# Minibinder variants against ATP synthase subunit delta

The target is F0F1 ATP synthase subunit delta from Enterobacterales.

Target sequence: MSEFVTVARPYAKAAFDFAVEHNSVERWQDMLAFAAEVTKNDQMAELLSGALAPETLSEAFIAICGEQLDENGQNLIKVMAENNRLKVLPDVLGAIHSPARGQ

Starting binder sequence: SETLKEILEMAKELQKEMIKAGSKKGIKLAIKFAVNVFIKLLKMDPSNEEKVIKEIKNEYNEAMEEFNKLNQ

The predicted pose of the binder on its target:
């Protein structure tokens, strides 16, 4: 659990910095909340632990999320899939939801 | 196929309605539905397309029925 939080922080920082720069923090929170819920689905969790190629996983994840992800959200998913980090999306969301992280 | 394209478009519209309603149960149902449809598409090949279409139609009907219970 704390290992996931440590791994999630760079993604959360990157997403948050981008969101602040583009005045889109609320949108990023909404995108990450939906994506995190996808990782909690039992069948999706099984796919994430399986042998699917990163490109296939990112395409699946993006298709399942549909219009809930804009192009920037889709790009984050691709990067996280390539690094086998999609499972930490709930922790990325947690780090973004904590405004005290940067005060 | 044209029939597969039609059912997938219907599925997208149902998912939009479930998410637009905004309830936590509706959003979880929308995700479950989308994941189930995707898994069936992963198993599709030319020899089983008709079966996969029927299975997706069944998923659609079940999701719609459950969604109506949540809203009614």
């Amino acid at each position: 659990m704390s290992e996931f939080v440590t791994v999630a922080r760079p993604y959360a920082k990157a997403a948050f910095d981008f969101a602040v720069e583009h005045n889109s923090v609320e949108r990023w929170q909404d995108m990450l909340a939906f994506a995190a819920e996808v990782t909690k689905n039992d069948q999706m969790a099984e796919l994430l632990s399986g042998a699917l190629a990163p490109e296939t996983l990112s395409e699946a994840f993006i298709a399942i999320c549909g219009e809930q992800l804009d192009e920037n959200g889709q790009n984050l998913i691709k990067v996280m899939a390539e690094n086998n980090r999609l499972k930490v999306l709930p922790d990325v969301l947690g780090a973004i939801h904590s405004p005290a992280r940067g005060q | 196929s044209e029939t597969l394209k039609e059912i997938l478009e219907m599925a997208k519209e149902l998912q939009k309605e479930m998410i637009k309603a905004g309830s936590k149960k509706g959003i979880k149902l929308a995700i479950k539905f989308a994941v189930n449809v995707f898994i069936k598409l992963l198993k599709m090949d030319p020899s089983n397309e008709e079966k996969v279409i029927k299975e997706i139609k069944n998923e659609y009907n079940e999701a719609m029925e459950e969604f109506n219970k949540l809203n009614q």

All structures and outcomes here are model predictions, not experimental measurements.

## Candidate 1

The starting design, the first reference, receives I19N and I39A. Binder Ile19, in helix 1, rests against target Phe34 and Gln68; binder Ile39, in helix 2, against target Gln43 and Leu47. The pair is predicted to be strongly unfavorable to binding. Asn19 only grazes Gln68, Ala39 loses Leu47, and binder Asn36 loses its hydrogen bond to Gln43. Reduced hydrophobic burial probably contributes.

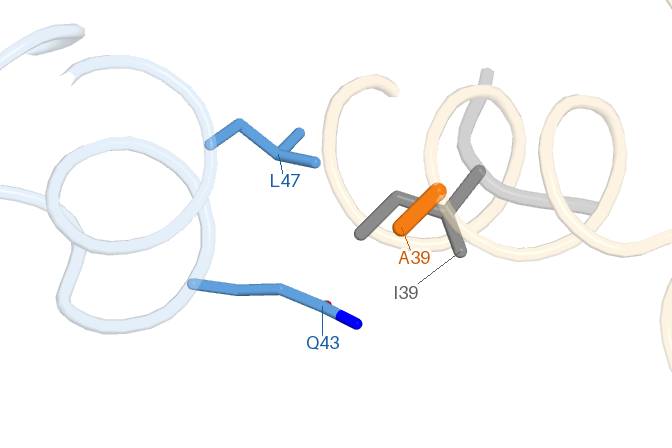
I39A beside target Gln43 and Leu47, with the old side chain gray, the new one orange and target residues blue. Dashes in these pictures mark polar contacts in a single prediction; the description keeps to bonds found in a majority of the models.

## Candidate 2

K32R and A34Y alter binder Lys32, which grazes target Asn41, and binder Ala34, which sits against target Ile64. Predicted binding is impaired. Both new residues keep the same partners, so the contacts offer no clear explanation.

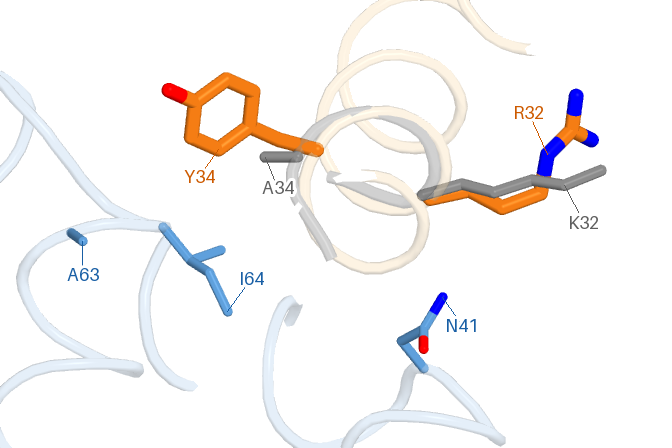
A34Y and K32R with target Asn41, Ala63 and Ile64.

## Candidate 3

K32L alone replaces the binder lysine at the edge of target Asn41. Modelled binding deteriorates. Leu32 makes the same faint contact; a nonpolar side chain may be poorly suited to this polar margin.

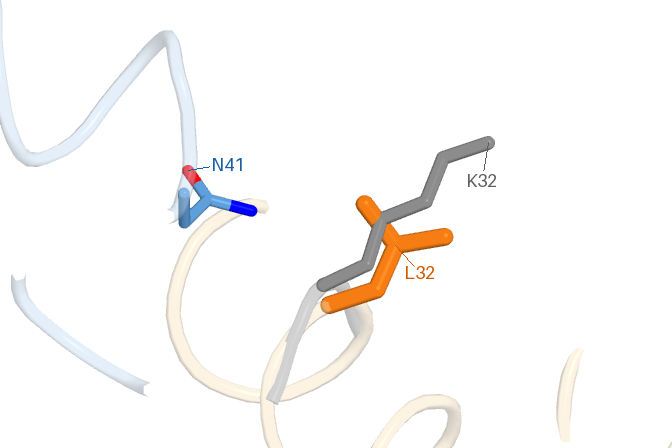
K32L near target Asn41.

## Candidate 4

T3S changes binder Thr3, a loop residue without persistent target contact. The variant is predicted to bind about as well as the reference, which stays. Ser3 also lies off the interface, probably making the lost methyl group unimportant.

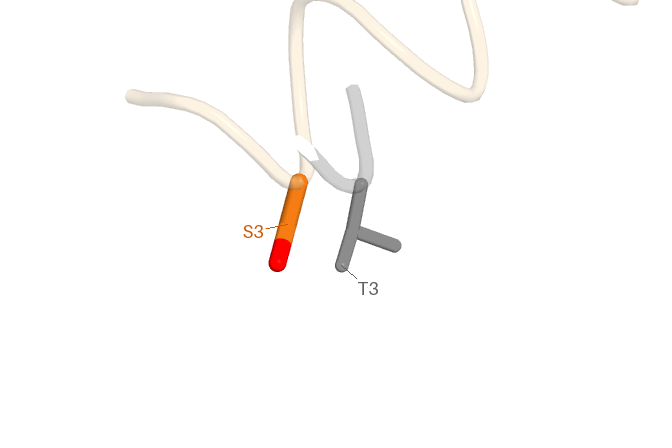
T3S, with no target residue close enough to draw.

## Candidate 5

Q15L and N36H replace two hydrogen-bonding binder residues: Gln15 reaches the backbone of target Ile64, and Asn36 reaches target Gln43. The candidate underperforms the reference in the prediction. Leu15 leans on target Phe34, while His36 only brushes Gln43. Losing either hydrogen bond could explain the decline.

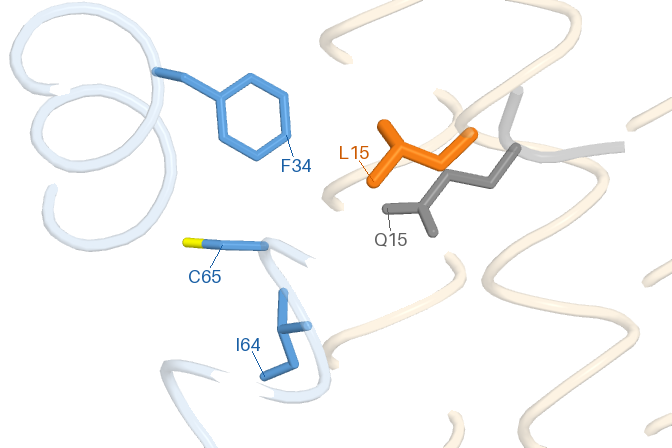
Q15L with target Phe34, Ile64 and Cys65.

## Candidate 6

K32D reverses the charge next to target Asn41, while M64K changes binder Met64, off the interface in helix 3. The pair seems inconsequential for computed binding and is not kept. Binder Asp32 hydrogen-bonds to Asn41, and Lys64 finds no steady target partner. The new bond may simply replace one with water.

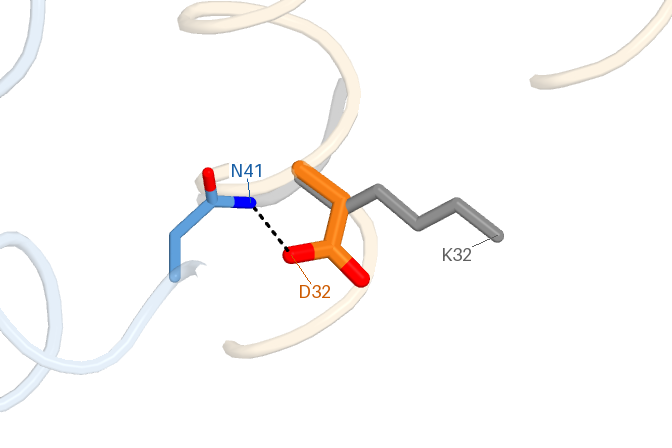
K32D beside target Asn41.

## Candidate 7

K32N puts a neutral amide where binder Lys32 skims target Asn41. Predicted binding is roughly preserved, and the reference stands. Asn32 also hydrogen-bonds to Asn41, suggesting that this position accepts short polar residues but gains little from the bond.

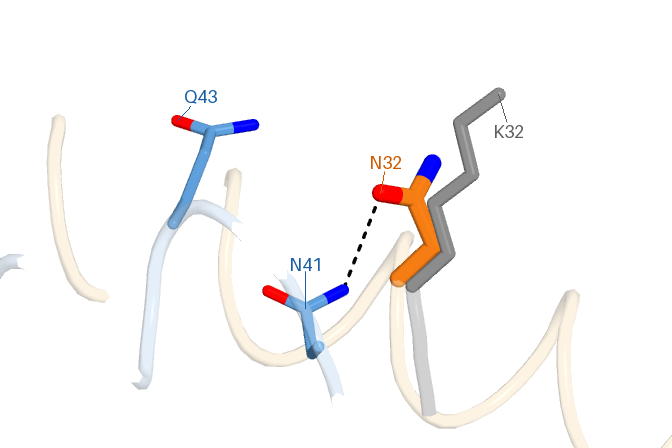
K32N with target Asn41 and Gln43.

## Candidate 8

I19M and I39H replace the binder isoleucines that cover target Phe34 and Gln68, and target Gln43 and Leu47, respectively. Modelled binding deteriorates sharply. Met19 retains both partners, whereas His39 keeps only Leu47. The shape of a branched aliphatic side chain may matter, though the two effects cannot be separated.

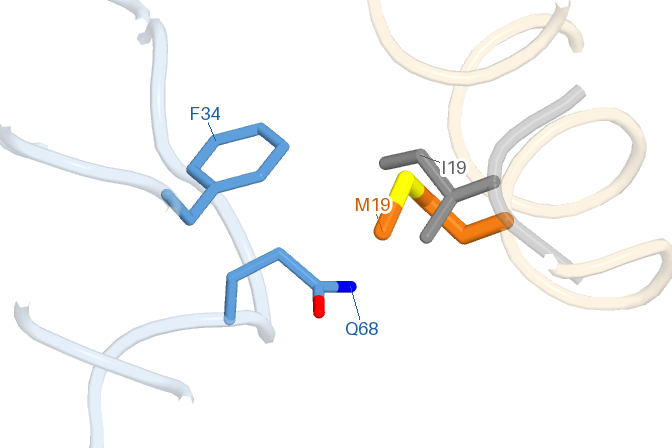
I19M against target Phe34 and Gln68.

## Candidate 9

I19W enlarges the binder residue against target Phe34 and Gln68. V35S shrinks binder Val35, nestled among target Asn41, Met44 and Ile64. The variant is predicted to be a far worse binder than the reference. No reliable bound arrangement emerges; crowding by tryptophan and loss of valine's nonpolar surface are both plausible causes.

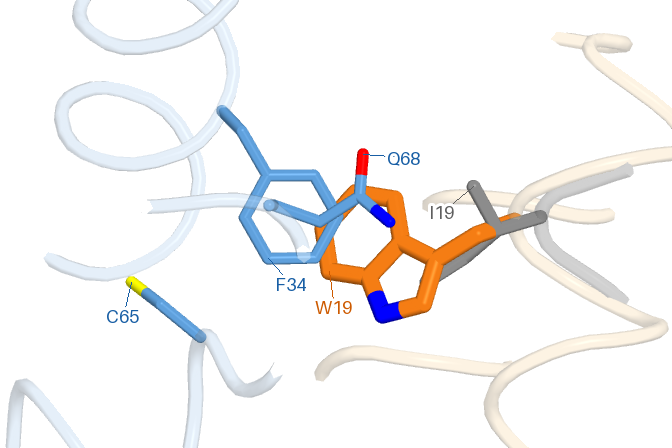
I19W laid onto the reference pose, with target Phe34, Cys65 and Gln68.

## Candidate 10

I31W replaces binder Ile31, which lies against target Phe34, Glu37 and Val38. The candidate falls far below the reference in predicted binding. Its placement on the target is uncertain, possibly because the indole ring cannot fit the space that isoleucine fills against the target helix.

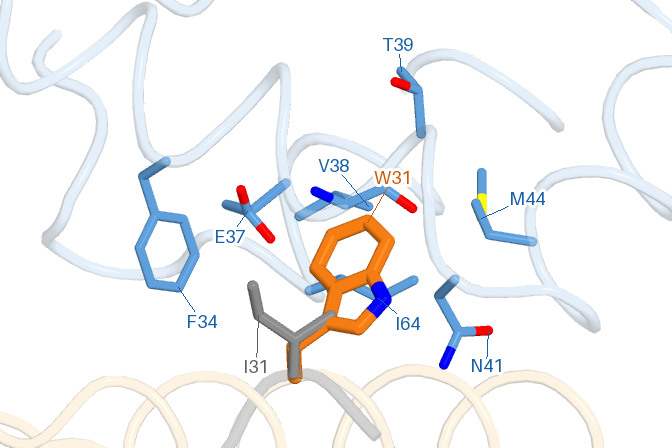
I31W laid onto the reference pose, with target Phe34, Glu37, Val38, Thr39, Asn41, Met44 and Ile64.

## Candidate 11

K16R changes binder Lys16, which lies along target Glu67 and forms a salt bridge with it. The substitution seems neutral for predicted binding and is not adopted. Arg16 keeps the bridge without the packing, suggesting that either positive side chain serves.

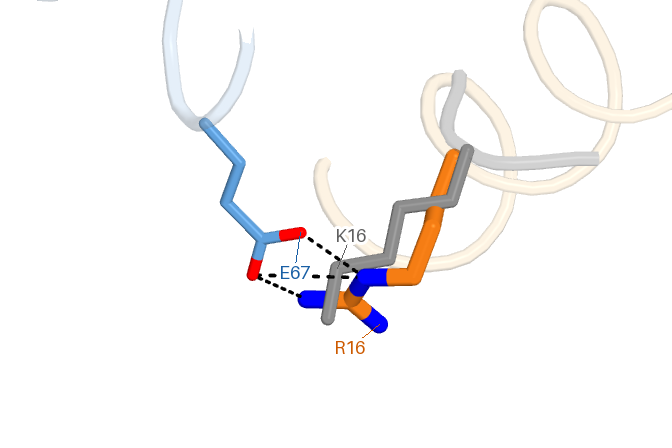
K16R facing target Glu67.

## Candidate 12

F38P replaces binder Phe38, whose ring meets target Leu47, Ala60 and Ile64. Computed binding is severely impaired, and the binder cannot be placed reliably. Proline lacks a backbone amide hydrogen and probably disrupts helix 2, which supplies much of the interface.

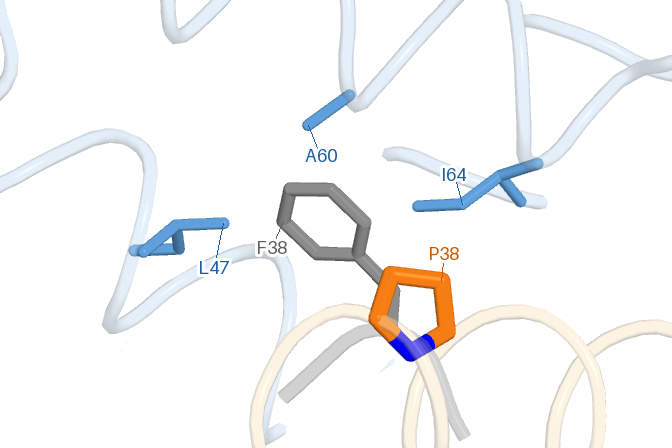
F38P with target Leu47, Ala60 and Ile64.

## Candidate 13

Q15D changes the binder's hydrogen-bond donor to the target Ile64 backbone, and V35Y changes its valine among target Asn41, Met44 and Ile64. Predicted binding deteriorates greatly, leaving no dependable complex to inspect. Aspartate normally cannot donate that bond, and tyrosine may overfill the valine's site.

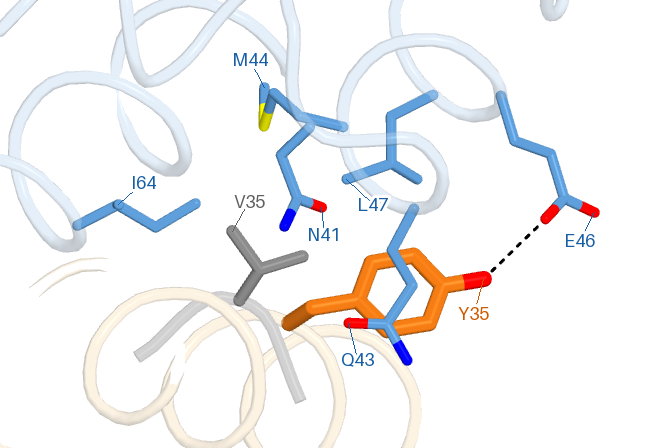
V35Y with target Asn41, Gln43, Met44, Glu46, Leu47 and Ile64.

## Candidate 14

F38E puts a carboxylate where the binder's phenyl ring touches target Leu47, Ala60 and Ile64. The variant is predicted to be a far better binder and becomes the reference. Glu38 keeps Ala60 and Ile64 but releases Leu47, while binder Val35 gains target Gln43. A slimmer, flexible, helix-compatible side chain may let the surfaces settle together; no salt bridge appears to explain the gain.

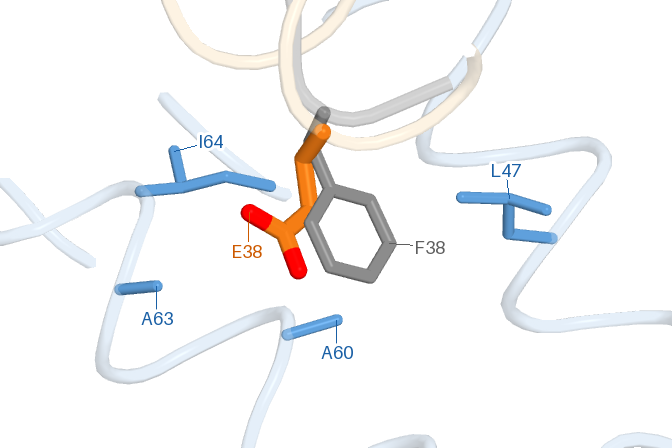
F38E with target Leu47, Ala60, Ala63 and Ile64.

## Candidate 15

Q15M and E38Y replace binder Gln15, bonded to the target Ile64 backbone, and binder Glu38, against target Ala60 and Ile64. In the model, the candidate underperforms the new reference. Met15 trades the hydrogen bond for contact with target Phe34, and Tyr38 adds target Ala63. The missing bond, the return of aromatic bulk, or both may be responsible.

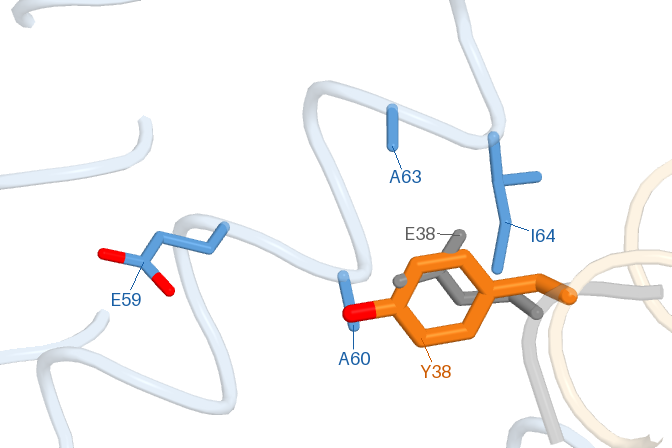
E38Y with target Glu59, Ala60, Ala63 and Ile64.

## Candidate 16

E2M changes binder Glu2, a loop residue off the interface, while E38Q neutralizes the binder glutamate against target Ala60 and Ile64. The pair seems favorable to predicted binding, and both substitutions enter the reference. Gln38 now meets target Ala63 and Ile64; Met2 makes no lasting target contact. A neutral amide may be easier to bury on this nonpolar patch, but neither substitution is tested alone.

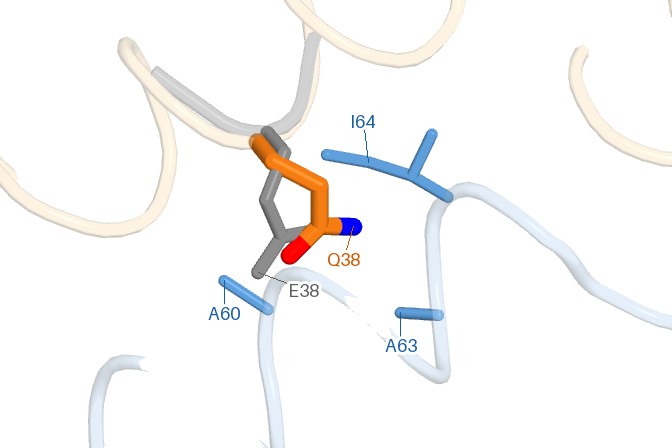
E38Q with target Ala60, Ala63 and Ile64.

## Candidate 17

A34S adds a hydroxyl to binder Ala34, which abuts target Ile64. Modelled binding is essentially preserved, and the reference keeps alanine. Ser34 holds the same contact, probably because it is still small.

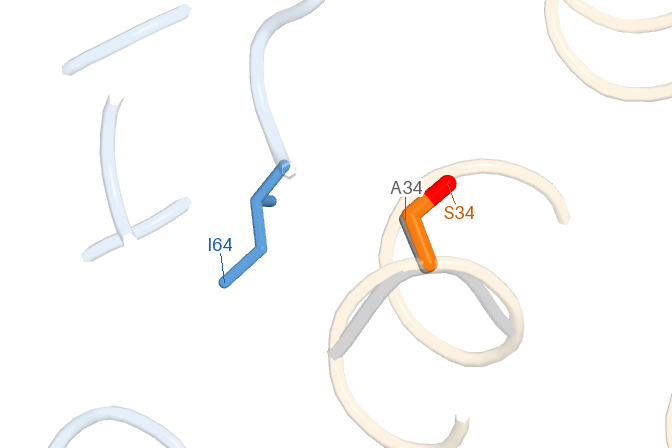
A34S against target Ile64.

## Candidate 18

Q15E and Q38V replace binder Gln15, bonded to the target Ile64 backbone, and binder Gln38, against target Ala63 and Ile64. Predicted binding persists about unchanged, so the reference stays. Glu15 loses the bond and only skims target Phe34, Ala63, Ile64 and Cys65, while Val38 rests on target Ala60 and Ile64. Either the bond is dispensable here or valine offsets its loss.

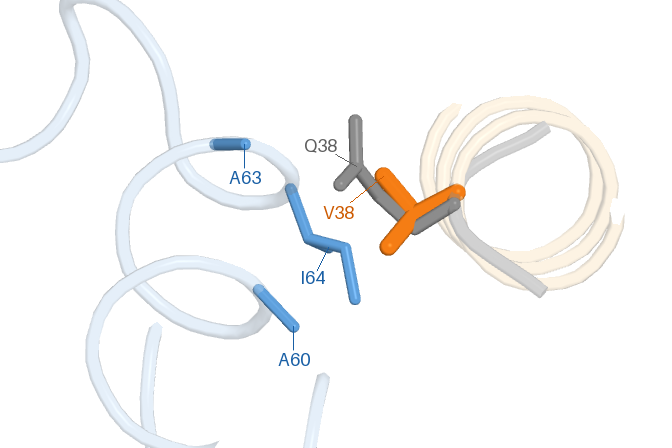
Q38V with target Ala60, Ala63 and Ile64.

## What the predictions favor

The best design is candidate 16, which carries E2M and F38Q relative to the start and is predicted to bind far better than it.

Final binder sequence: SMTLKEILEMAKELQKEMIKAGSKKGIKLAIKFAVNVQIKLLKMDPSNEEKVIKEIKNEYNEAMEEFNKLNQ

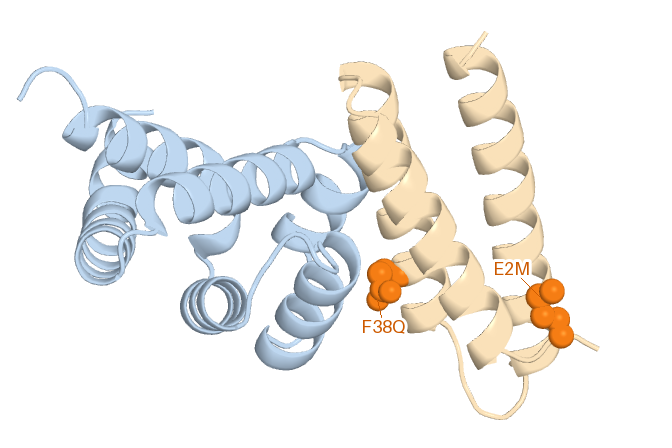
The final complex, with the target pale blue, the binder pale orange, and the E2M and F38Q side chains as orange spheres.

The predictions favor a binder face built from branched aliphatic residues. Binder Ile19 and Ile31 cover target Phe34, binder Val35 meets target Met44 and Ile64, and binder Ile39 and Leu42 cover target Leu47. Every candidate altering position 19, 31, 35 or 39 fares far worse, although only I31W is tested alone.

Binder position 38 favors a non-aromatic, helix-compatible residue against target Ile64. Glutamate far surpasses phenylalanine, the best design has glutamine, and valine is tolerated alongside Q15E. Elsewhere on the binder, the predictions support a small residue at 34, lysine or arginine at 16 opposite target Glu67, and a polar residue at 32. Glutamine is the cautious choice at 15, though its hydrogen bond is not shown to be essential.

The predictions argue against proline in helix 2, large aromatic rings at closely packed positions, leucine at 32, and small or polar replacements within the aliphatic face.